# An antibody Fv against a Lactococcus YxeA family protein

Target, the YxeA family protein or one domain of it: MKKLGIFIASLLIIGGASFTWYSIDYGGSYYYAKILDDGTKKVSTTQVDKIWYTFSYQEEAYSENGKVKNINFTANRNLRHGAYLRLTYNYRKGVTKWEEVKKSDIPEKALNNLKMEELENS

Starting antibody Fv: VH: QVQLQESGPGLVKPSETLSLTCSISGVSVSDLYWSWIRQSPGKGLEWIGYIMPDGGINYNPSLKSRLTISVDTSKNQFSLKITSVTAADTAVYYCASMELVRRQLKKYWGQGTPVTVSS VL: EIVLTQSPATLSVSPGGRASLSCRASQSIGNRFSWYQQKPGQAPRLVIYGKGKRATDISPRFSGSRSGTDFNLTISRMQSGDFAVYFCQQSNFDGATFGQGTKLEIK

The two are predicted to dock like this:
Amino acid sequence: MKKLGIFIASLLIIGGASFTWYSIDYGGSYYYAKILDDGTKKVSTTQVDKIWYTFSYQEEAYSENGKVKNINFTANRNLRHGAYLRLTYNYRKGVTKWEEVKKSDIPEKALNNLKMEELENS
Amino acid sequence: QVQLQESGPGLVKPSETLSLTCSISGVSVSDLYWSWIRQSPGKGLEWIGYIMPDGGINYNPSLKSRLTISVDTSKNQFSLKITSVTAADTAVYYCASMELVRRQLKKYWGQGTPVTVSS
Amino acid sequence: EIVLTQSPATLSVSPGGRASLSCRASQSIGNRFSWYQQKPGQAPRLVIYGKGKRATDISPRFSGSRSGTDFNLTISRMQSGDFAVYFCQQSNFDGATFGQGTKLEIK
């Protein structure tokens, strides 16, 4: 009875640790930002000496519960001023995805903070 | 000219509800951001919560379970309720707002109303 | 919770002098950072906000700066009306926190 309970508890601990490890490596959380300016242009070169440009952004972004993070990401073009983005942020990998979203798709706490930031920075 | 005036009882017994009203003139309560801030000798300045023109509300999470912030557009008033008060809620309470004036932020404050929680 | 620690607690400056007030955040924060001035018996007054922008009717003698989690308010050519208590403020996902204040007094 006690030995079976200890065995089951050990399996639950191992499962919890494995899920935590997986979430750290492959999980993400959503942050929301508004694009007000152009990104910083950066030059890149391919293996065959082709040149292309990327645009680096550093944005104050807000999570669904309103937590702020200064987030860096890149785009292959300058993004439209006024666009709202949802950034998928992984603790180890940084931004793994970004996409434009409608204002109505933004959680209330994130949207409220974006509005307050825009007022304070205008 | 925007003017704010806090009103409410200056003395509240422990465990009861603190109720304050901010009366507003010079602008509609629905046009600006409105917030409550308090200041106590022990804790200094403490943000309580705000409401946006579109109705979005944020509360200080340490106080959230006891807070209600509301707007009465017909009376042009902005209100605060804190339930189950203790001596830690003794403070001067301010209502405040802000707007852009010539591309610079201007913040408006009431003169503050002292509230003592005493047994 | 984000804690703002101001230093020094009291700063003595001669009229016409230069004051530098420090505020340190306990962790990285966004750009929603402000400085307030408060005189005895009055509500706080917004001085600096955002990325060091001056509020309405604030003299150019006031400037704000930032290095990482360290924020500074600088007041040049101190005048009698500048002697007050100064608070820093930051905003986070659930609201704002304030520093404990720095009293700026005449030397």

The site combines a helical stretch of the target, from Lys109 to Asn121, with the loop residue Ser122 and the strand residues Glu60, Tyr62, Gly66, Lys67 and Val68. At the start, the heavy chain covers Met116 and Leu119 and pairs H:Asp54 with Lys115, while the light chain reaches from the strands to the end of the helix.

Antibody residues carry H: or L: and are numbered sequentially along each chain; residues without a prefix are the target's. Each round is compared with the parent sequence, the best design up to that point. All structures and outcomes here are computed predictions, untested by experiment.

## The helix and its flanks

What happens when H:Y33F and L:K53W are made together?

Prediction: The pair is predicted to be deleterious and is dropped. In the parent sequence, H:Tyr33 rests on Met116 and Leu119, and L:Lys53 hydrogen bonds to the Ser122 backbone. The variant cannot be placed reliably. Each replacement removes a polar group, but their effects cannot be separated.

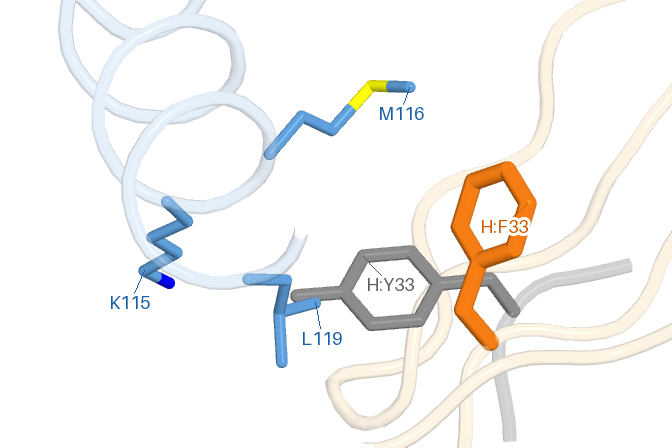
H:Y33F beside Lys115, Met116 and Leu119, with the old side chain gray, the new one orange and target residues blue. Throughout, dashed lines are the polar contacts of just the one model drawn; the text counts only contacts that most of the models share.

How does H:L100Y fare in CDR-H3?

Prediction: It is a poorer predicted binder, so leucine stays. H:Leu100 makes a nonpolar contact with Leu119, whereas the tyrosine variant has no dependable binding position. The larger ring may fit poorly here.

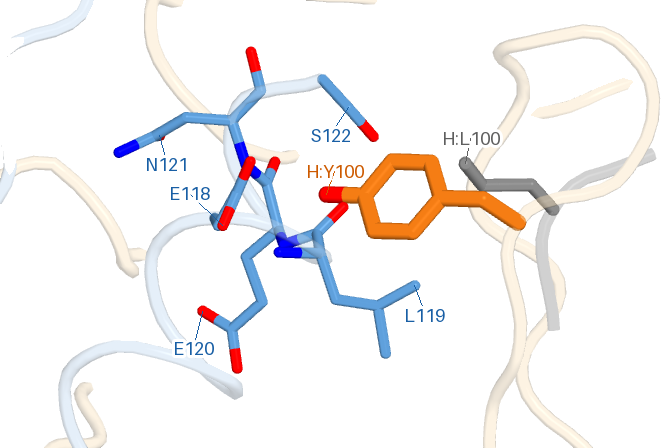
H:L100Y laid onto the earlier design's pose, near Glu118, Leu119, Glu120, Asn121 and Ser122.

What does L:R32L do in CDR-L1?

Prediction: It comes out ahead in the prediction and enters the parent sequence. Arginine forms a salt bridge with Glu120 and a hydrogen bond to Asn113, while lying against Met116 and Glu117. Leucine gives up those polar bonds but packs against Tyr62, Asn113, Met116 and Glu117, suggesting that a compact nonpolar group suits this spot between strand and helix.

Elsewhere, L:Ser91 now hydrogen bonds to Glu120, L:Arg66 pairs with Glu60, and the L:Lys51 backbone bonds to Asn121. The contacts of L:Lys53 with Ser122 and L:Phe93 with Lys67 disappear.

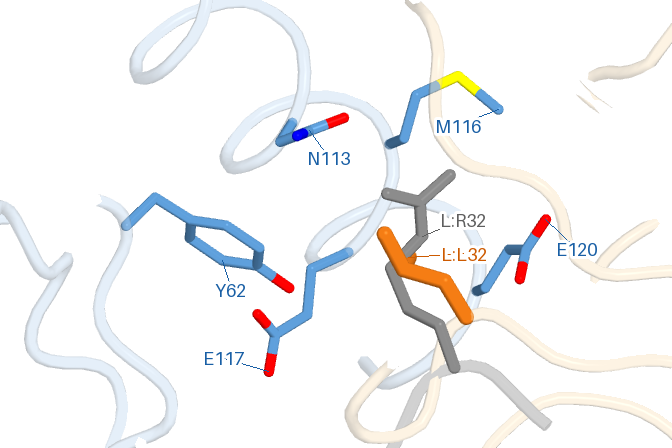
L:R32L among Tyr62, Asn113, Met116, Glu117 and Glu120.

What follows from combining H:L100I with L:G30Y?

Prediction: A large predicted loss follows, and neither is kept. H:Leu100 now only grazes Glu118, Leu119 and Ser122, as L:Gly30 does Glu60 and Val68. The variant's placement is uncertain. A ring in place of glycine could crowd the strands or strain the loop, though the isoleucine may contribute too.

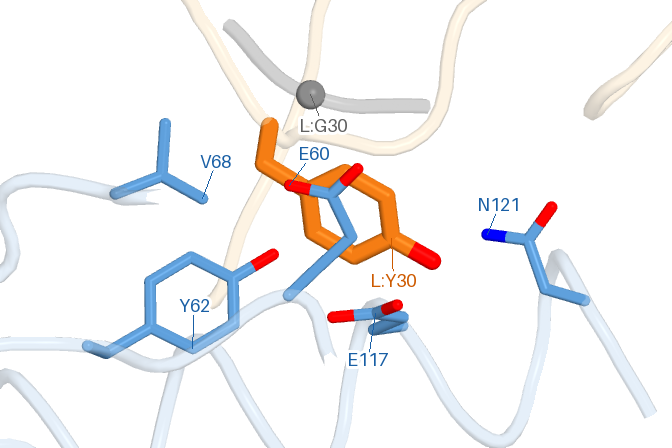
L:G30Y laid onto the earlier design's pose, near Glu60, Tyr62, Val68, Glu117 and Asn121.

## CDR-L3 and the heavy chain loops

What is the effect of L:F93N?

Prediction: The replacement is predicted to be deleterious, and phenylalanine remains. Its ring lies on Asn112 and Met116, and its backbone hydrogen bonds to Asn113. Asparagine retains only the backbone bond. L:Ser91 picks up contact with Met116, but in this setting that apparently does not make up for the missing ring.

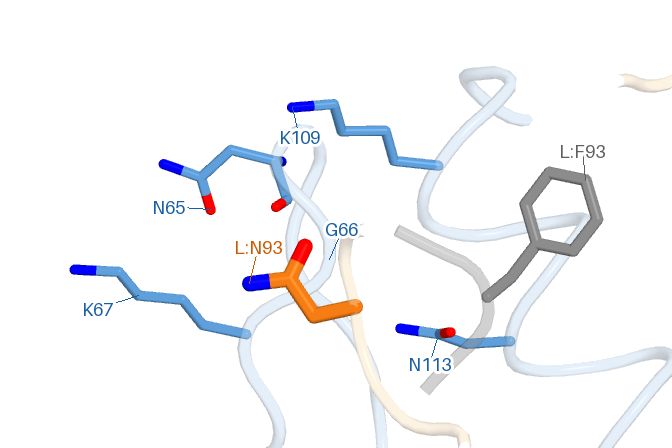
L:F93N with the old binder laid onto the new pose, near Asn65, Gly66, Lys67, Lys109 and Asn113.

How does H:Y33W compare with the parent sequence?

Prediction: It falls behind in the prediction and is set aside. H:Tyr33 sits against Leu119, while tryptophan leaves the complex without a trustworthy arrangement. Both variants tried here lack the tyrosine hydroxyl, so that group or the exact ring shape may matter, although H:Y33F is never tested alone.

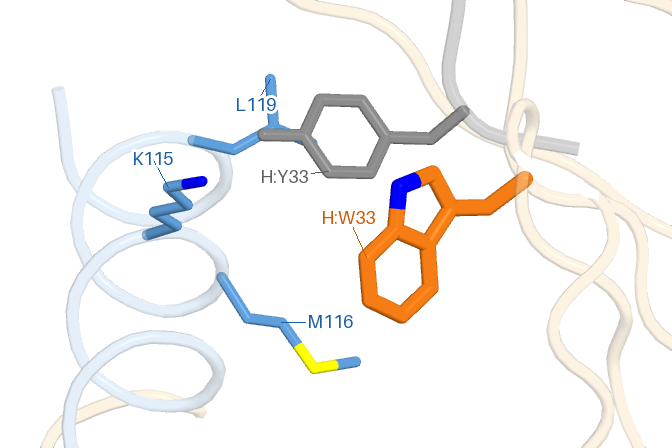
H:Y33W beside Lys115, Met116 and Leu119.

What comes of L:S28E together with L:F93E?

Prediction: This is a much poorer predicted binder and is discarded. L:Ser28 only brushes Val68, whereas L:Phe93 covers Asn112 and Met116. No reliable complex emerges with the glutamates. Extra negative charge may be unwelcome at a site bearing Glu60, Glu117 and Glu120, and the ring is lost too, so the cause is unresolved.

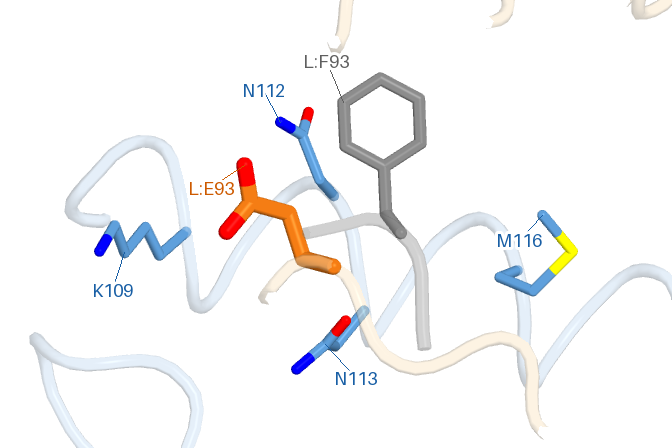
L:F93E near Lys109, Asn112, Asn113 and Met116.

What if H:L100Y is paired with H:L105I?

Prediction: The result is a predicted loss, and both leucines stay. Tyrosine packs against Leu119, which H:Leu100 only skims, but H:Ile105 loses the hold that H:Leu105 has on that residue. The antibody shifts, gaining CDR-L1 contacts with Val68, Glu60 and Glu117. It gives up the H:Asp54 salt bridge to Lys115, along with packing by H:Met52 on Asn112 and L:Leu32 on Tyr62. Those losses plausibly outweigh the additions.

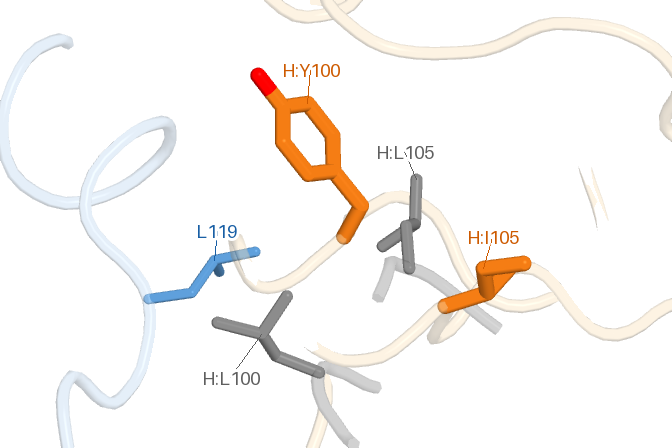
H:L100Y and H:L105I beside Leu119, with the old binder laid onto the new pose.

How does L:F93Y perform?

Prediction: It is predicted to be neutral, leaving the parent sequence unchanged. Tyrosine keeps the backbone bond to Asn113 and trades packing on Asn112 and Met116 for Gly66, Lys67, Lys109 and Asn113, with a hydrogen bond to Lys67. L:Asp94 loses touch with Lys109. The old and new contacts seem to be worth about the same.

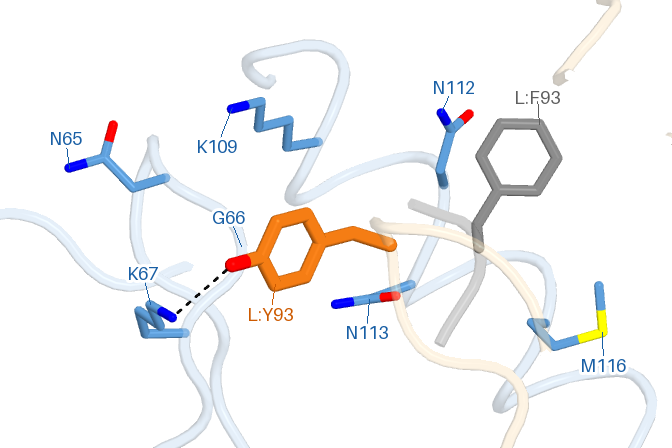
L:F93Y among Asn65, Gly66, Lys67, Lys109, Asn112, Asn113 and Met116.

What does H:M52F do in CDR-H2?

Prediction: It brings a predicted gain and is carried forward. Methionine lies against Asn112 and Lys115, and phenylalanine keeps both while reaching Met116. A broad, rigid ring probably covers this helix face better than a flexible chain. L:Asn92 also gains a hydrogen bond to Asn113, while L:Asp94 lets go of Lys109.

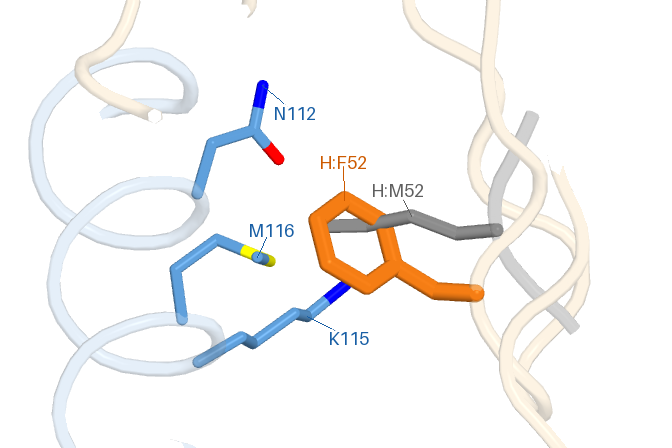
H:M52F against Asn112, Lys115 and Met116.

## The light chain along the strands and helix end

What happens with L:Y49F in the framework?

Prediction: It comes out far behind in the prediction and is not kept. Both rings pack against Glu120, although H:Leu100 loses contact with Leu119 in the variant. A polar group may be valuable beside the glutamate, but the contacts do not explain so large a drop.

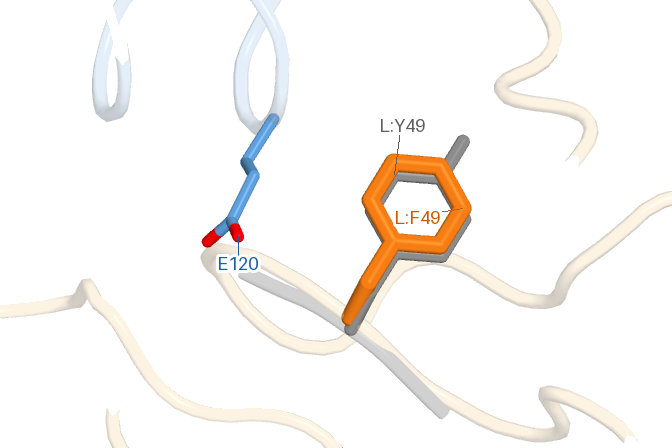
L:Y49F beside Glu120.

What results from L:N92F combined with L:F93N?

Prediction: The pair is predicted to be beneficial, and both join the parent sequence. Position 92 exchanges its hydrogen bond to Asn113 for packing across Tyr62, Gly66, Lys67, Val68 and Asn113. At 93, a ring lying on Gly66 and Lys109 gives way to an amide that hydrogen bonds to Asn113 and the Gly66 backbone, with the existing backbone bond to Asn113 preserved. L:Asp94 now bonds to Asn112, while H:Phe52 slips off Met116.

L:F93N alone is a predicted loss in an earlier parent sequence, so context matters. Asparagine may become useful once its neighbour supplies a ring, but L:N92F is not tested separately.

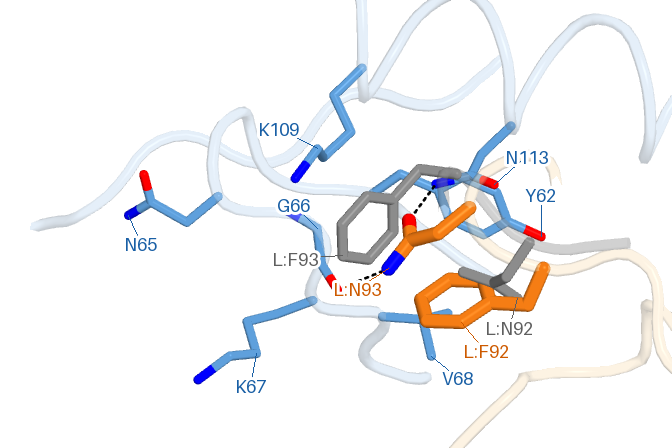
L:N92F and L:F93N among Tyr62, Asn65, Gly66, Lys67, Val68, Lys109 and Asn113.

How do L:N93G and L:D94P fare together?

Prediction: They make a poorer predicted binder and are dropped. L:Asn93 bonds to Gly66 and Asn113, and L:Asp94 to Asn112, whereas neither new residue stays in contact with the target. H:Asn58 bonds to Asn112 instead, and H:Phe52 regains Met116, apparently without compensating. Glycine and proline lack polar side chains and may also reshape the loop.

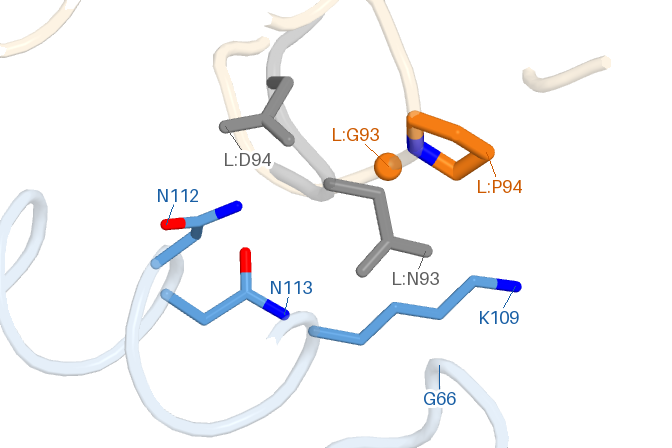
L:N93G and L:D94P near Gly66, Lys109, Asn112 and Asn113.

What is the effect of L:G30W?

Prediction: It is predicted to be strongly deleterious, so glycine stays. L:Gly30 lies at the fringe of Glu60 and Val68, and the tryptophan variant finds no convincing placement. Together with the earlier tyrosine variant, this suggests too little room for a large ring, or a loop shape that needs glycine.

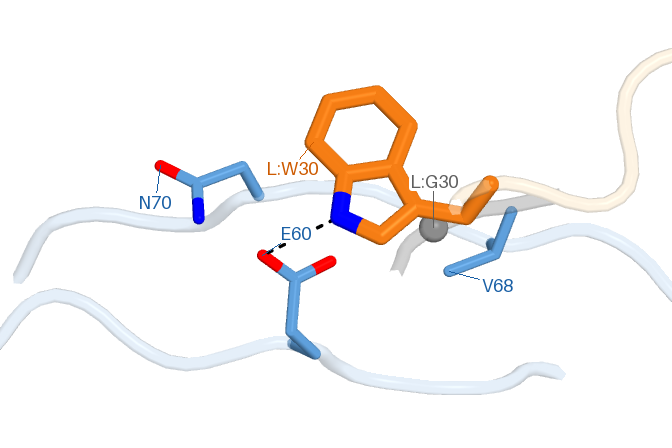
L:G30W near Glu60, Val68 and Asn70.

What comes of L:Y49N with L:A96S?

Prediction: The combination is a better predicted binder, and both are kept. Where tyrosine leans on Glu120, asparagine hydrogen bonds to the Glu120 backbone and to Asn121. The backbone bond to Asn121 passes from L:Lys51 to L:Asn31. Neither alanine nor serine at 96 steadily touches the target. A preference for polarity at 49 would fit the phenylalanine result too, but an indirect contribution from serine cannot be excluded.

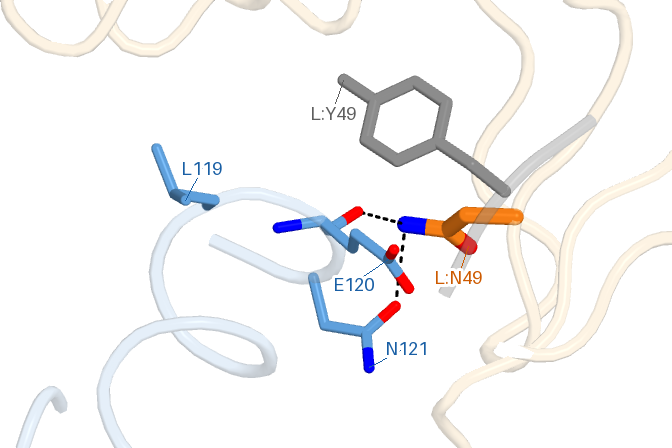
L:Y49N beside Leu119, Glu120 and Asn121.

## The whole interface

The best design carries H:M52F, L:R32L, L:Y49N, L:N92F, L:F93N and L:A96S. It is a far better predicted binder than the start, with a confidently modelled interface.

Final sequence: VH: QVQLQESGPGLVKPSETLSLTCSISGVSVSDLYWSWIRQSPGKGLEWIGYIFPDGGINYNPSLKSRLTISVDTSKNQFSLKITSVTAADTAVYYCASMELVRRQLKKYWGQGTPVTVSS VL: EIVLTQSPATLSVSPGGRASLSCRASQSIGNLFSWYQQKPGQAPRLVINGKGKRATDISPRFSGSRSGTDFNLTISRMQSGDFAVYFCQQSFNDGSTFGQGTKLEIK

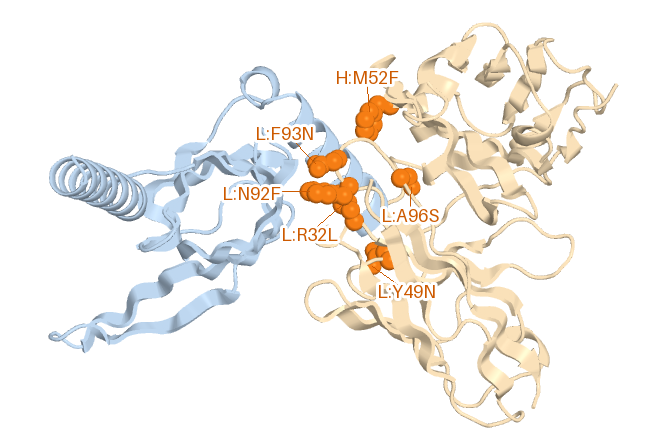
The final complex, with the target pale blue, the binder pale orange and side chains that differ from the start as orange spheres.

The predictions favor nonpolar cover over the helix. H:Tyr33, H:Tyr50, H:Phe52 and H:Leu100 share the patch formed by Met116 and Leu119, while L:Leu32 and L:Phe92 pack between the helix and the strand surface around Tyr62.

Around this core, they favor polar side chains: L:Asn93 for Gly66 and Asn113 when phenylalanine occupies 92, L:Asp94 for Asn112, and L:Ser91 and L:Asn49 for Glu120 and its neighbour Asn121. Salt bridges from H:Asp54 to Lys115 and L:Arg66 to Glu60 complete the rim.

They argue against a large ring at L:30, tryptophan at H:33, tyrosine at H:100 and phenylalanine at L:49. Paired glutamates at L:28 and L:93, or glycine and proline at L:93 and L:94, are also predicted to weaken binding.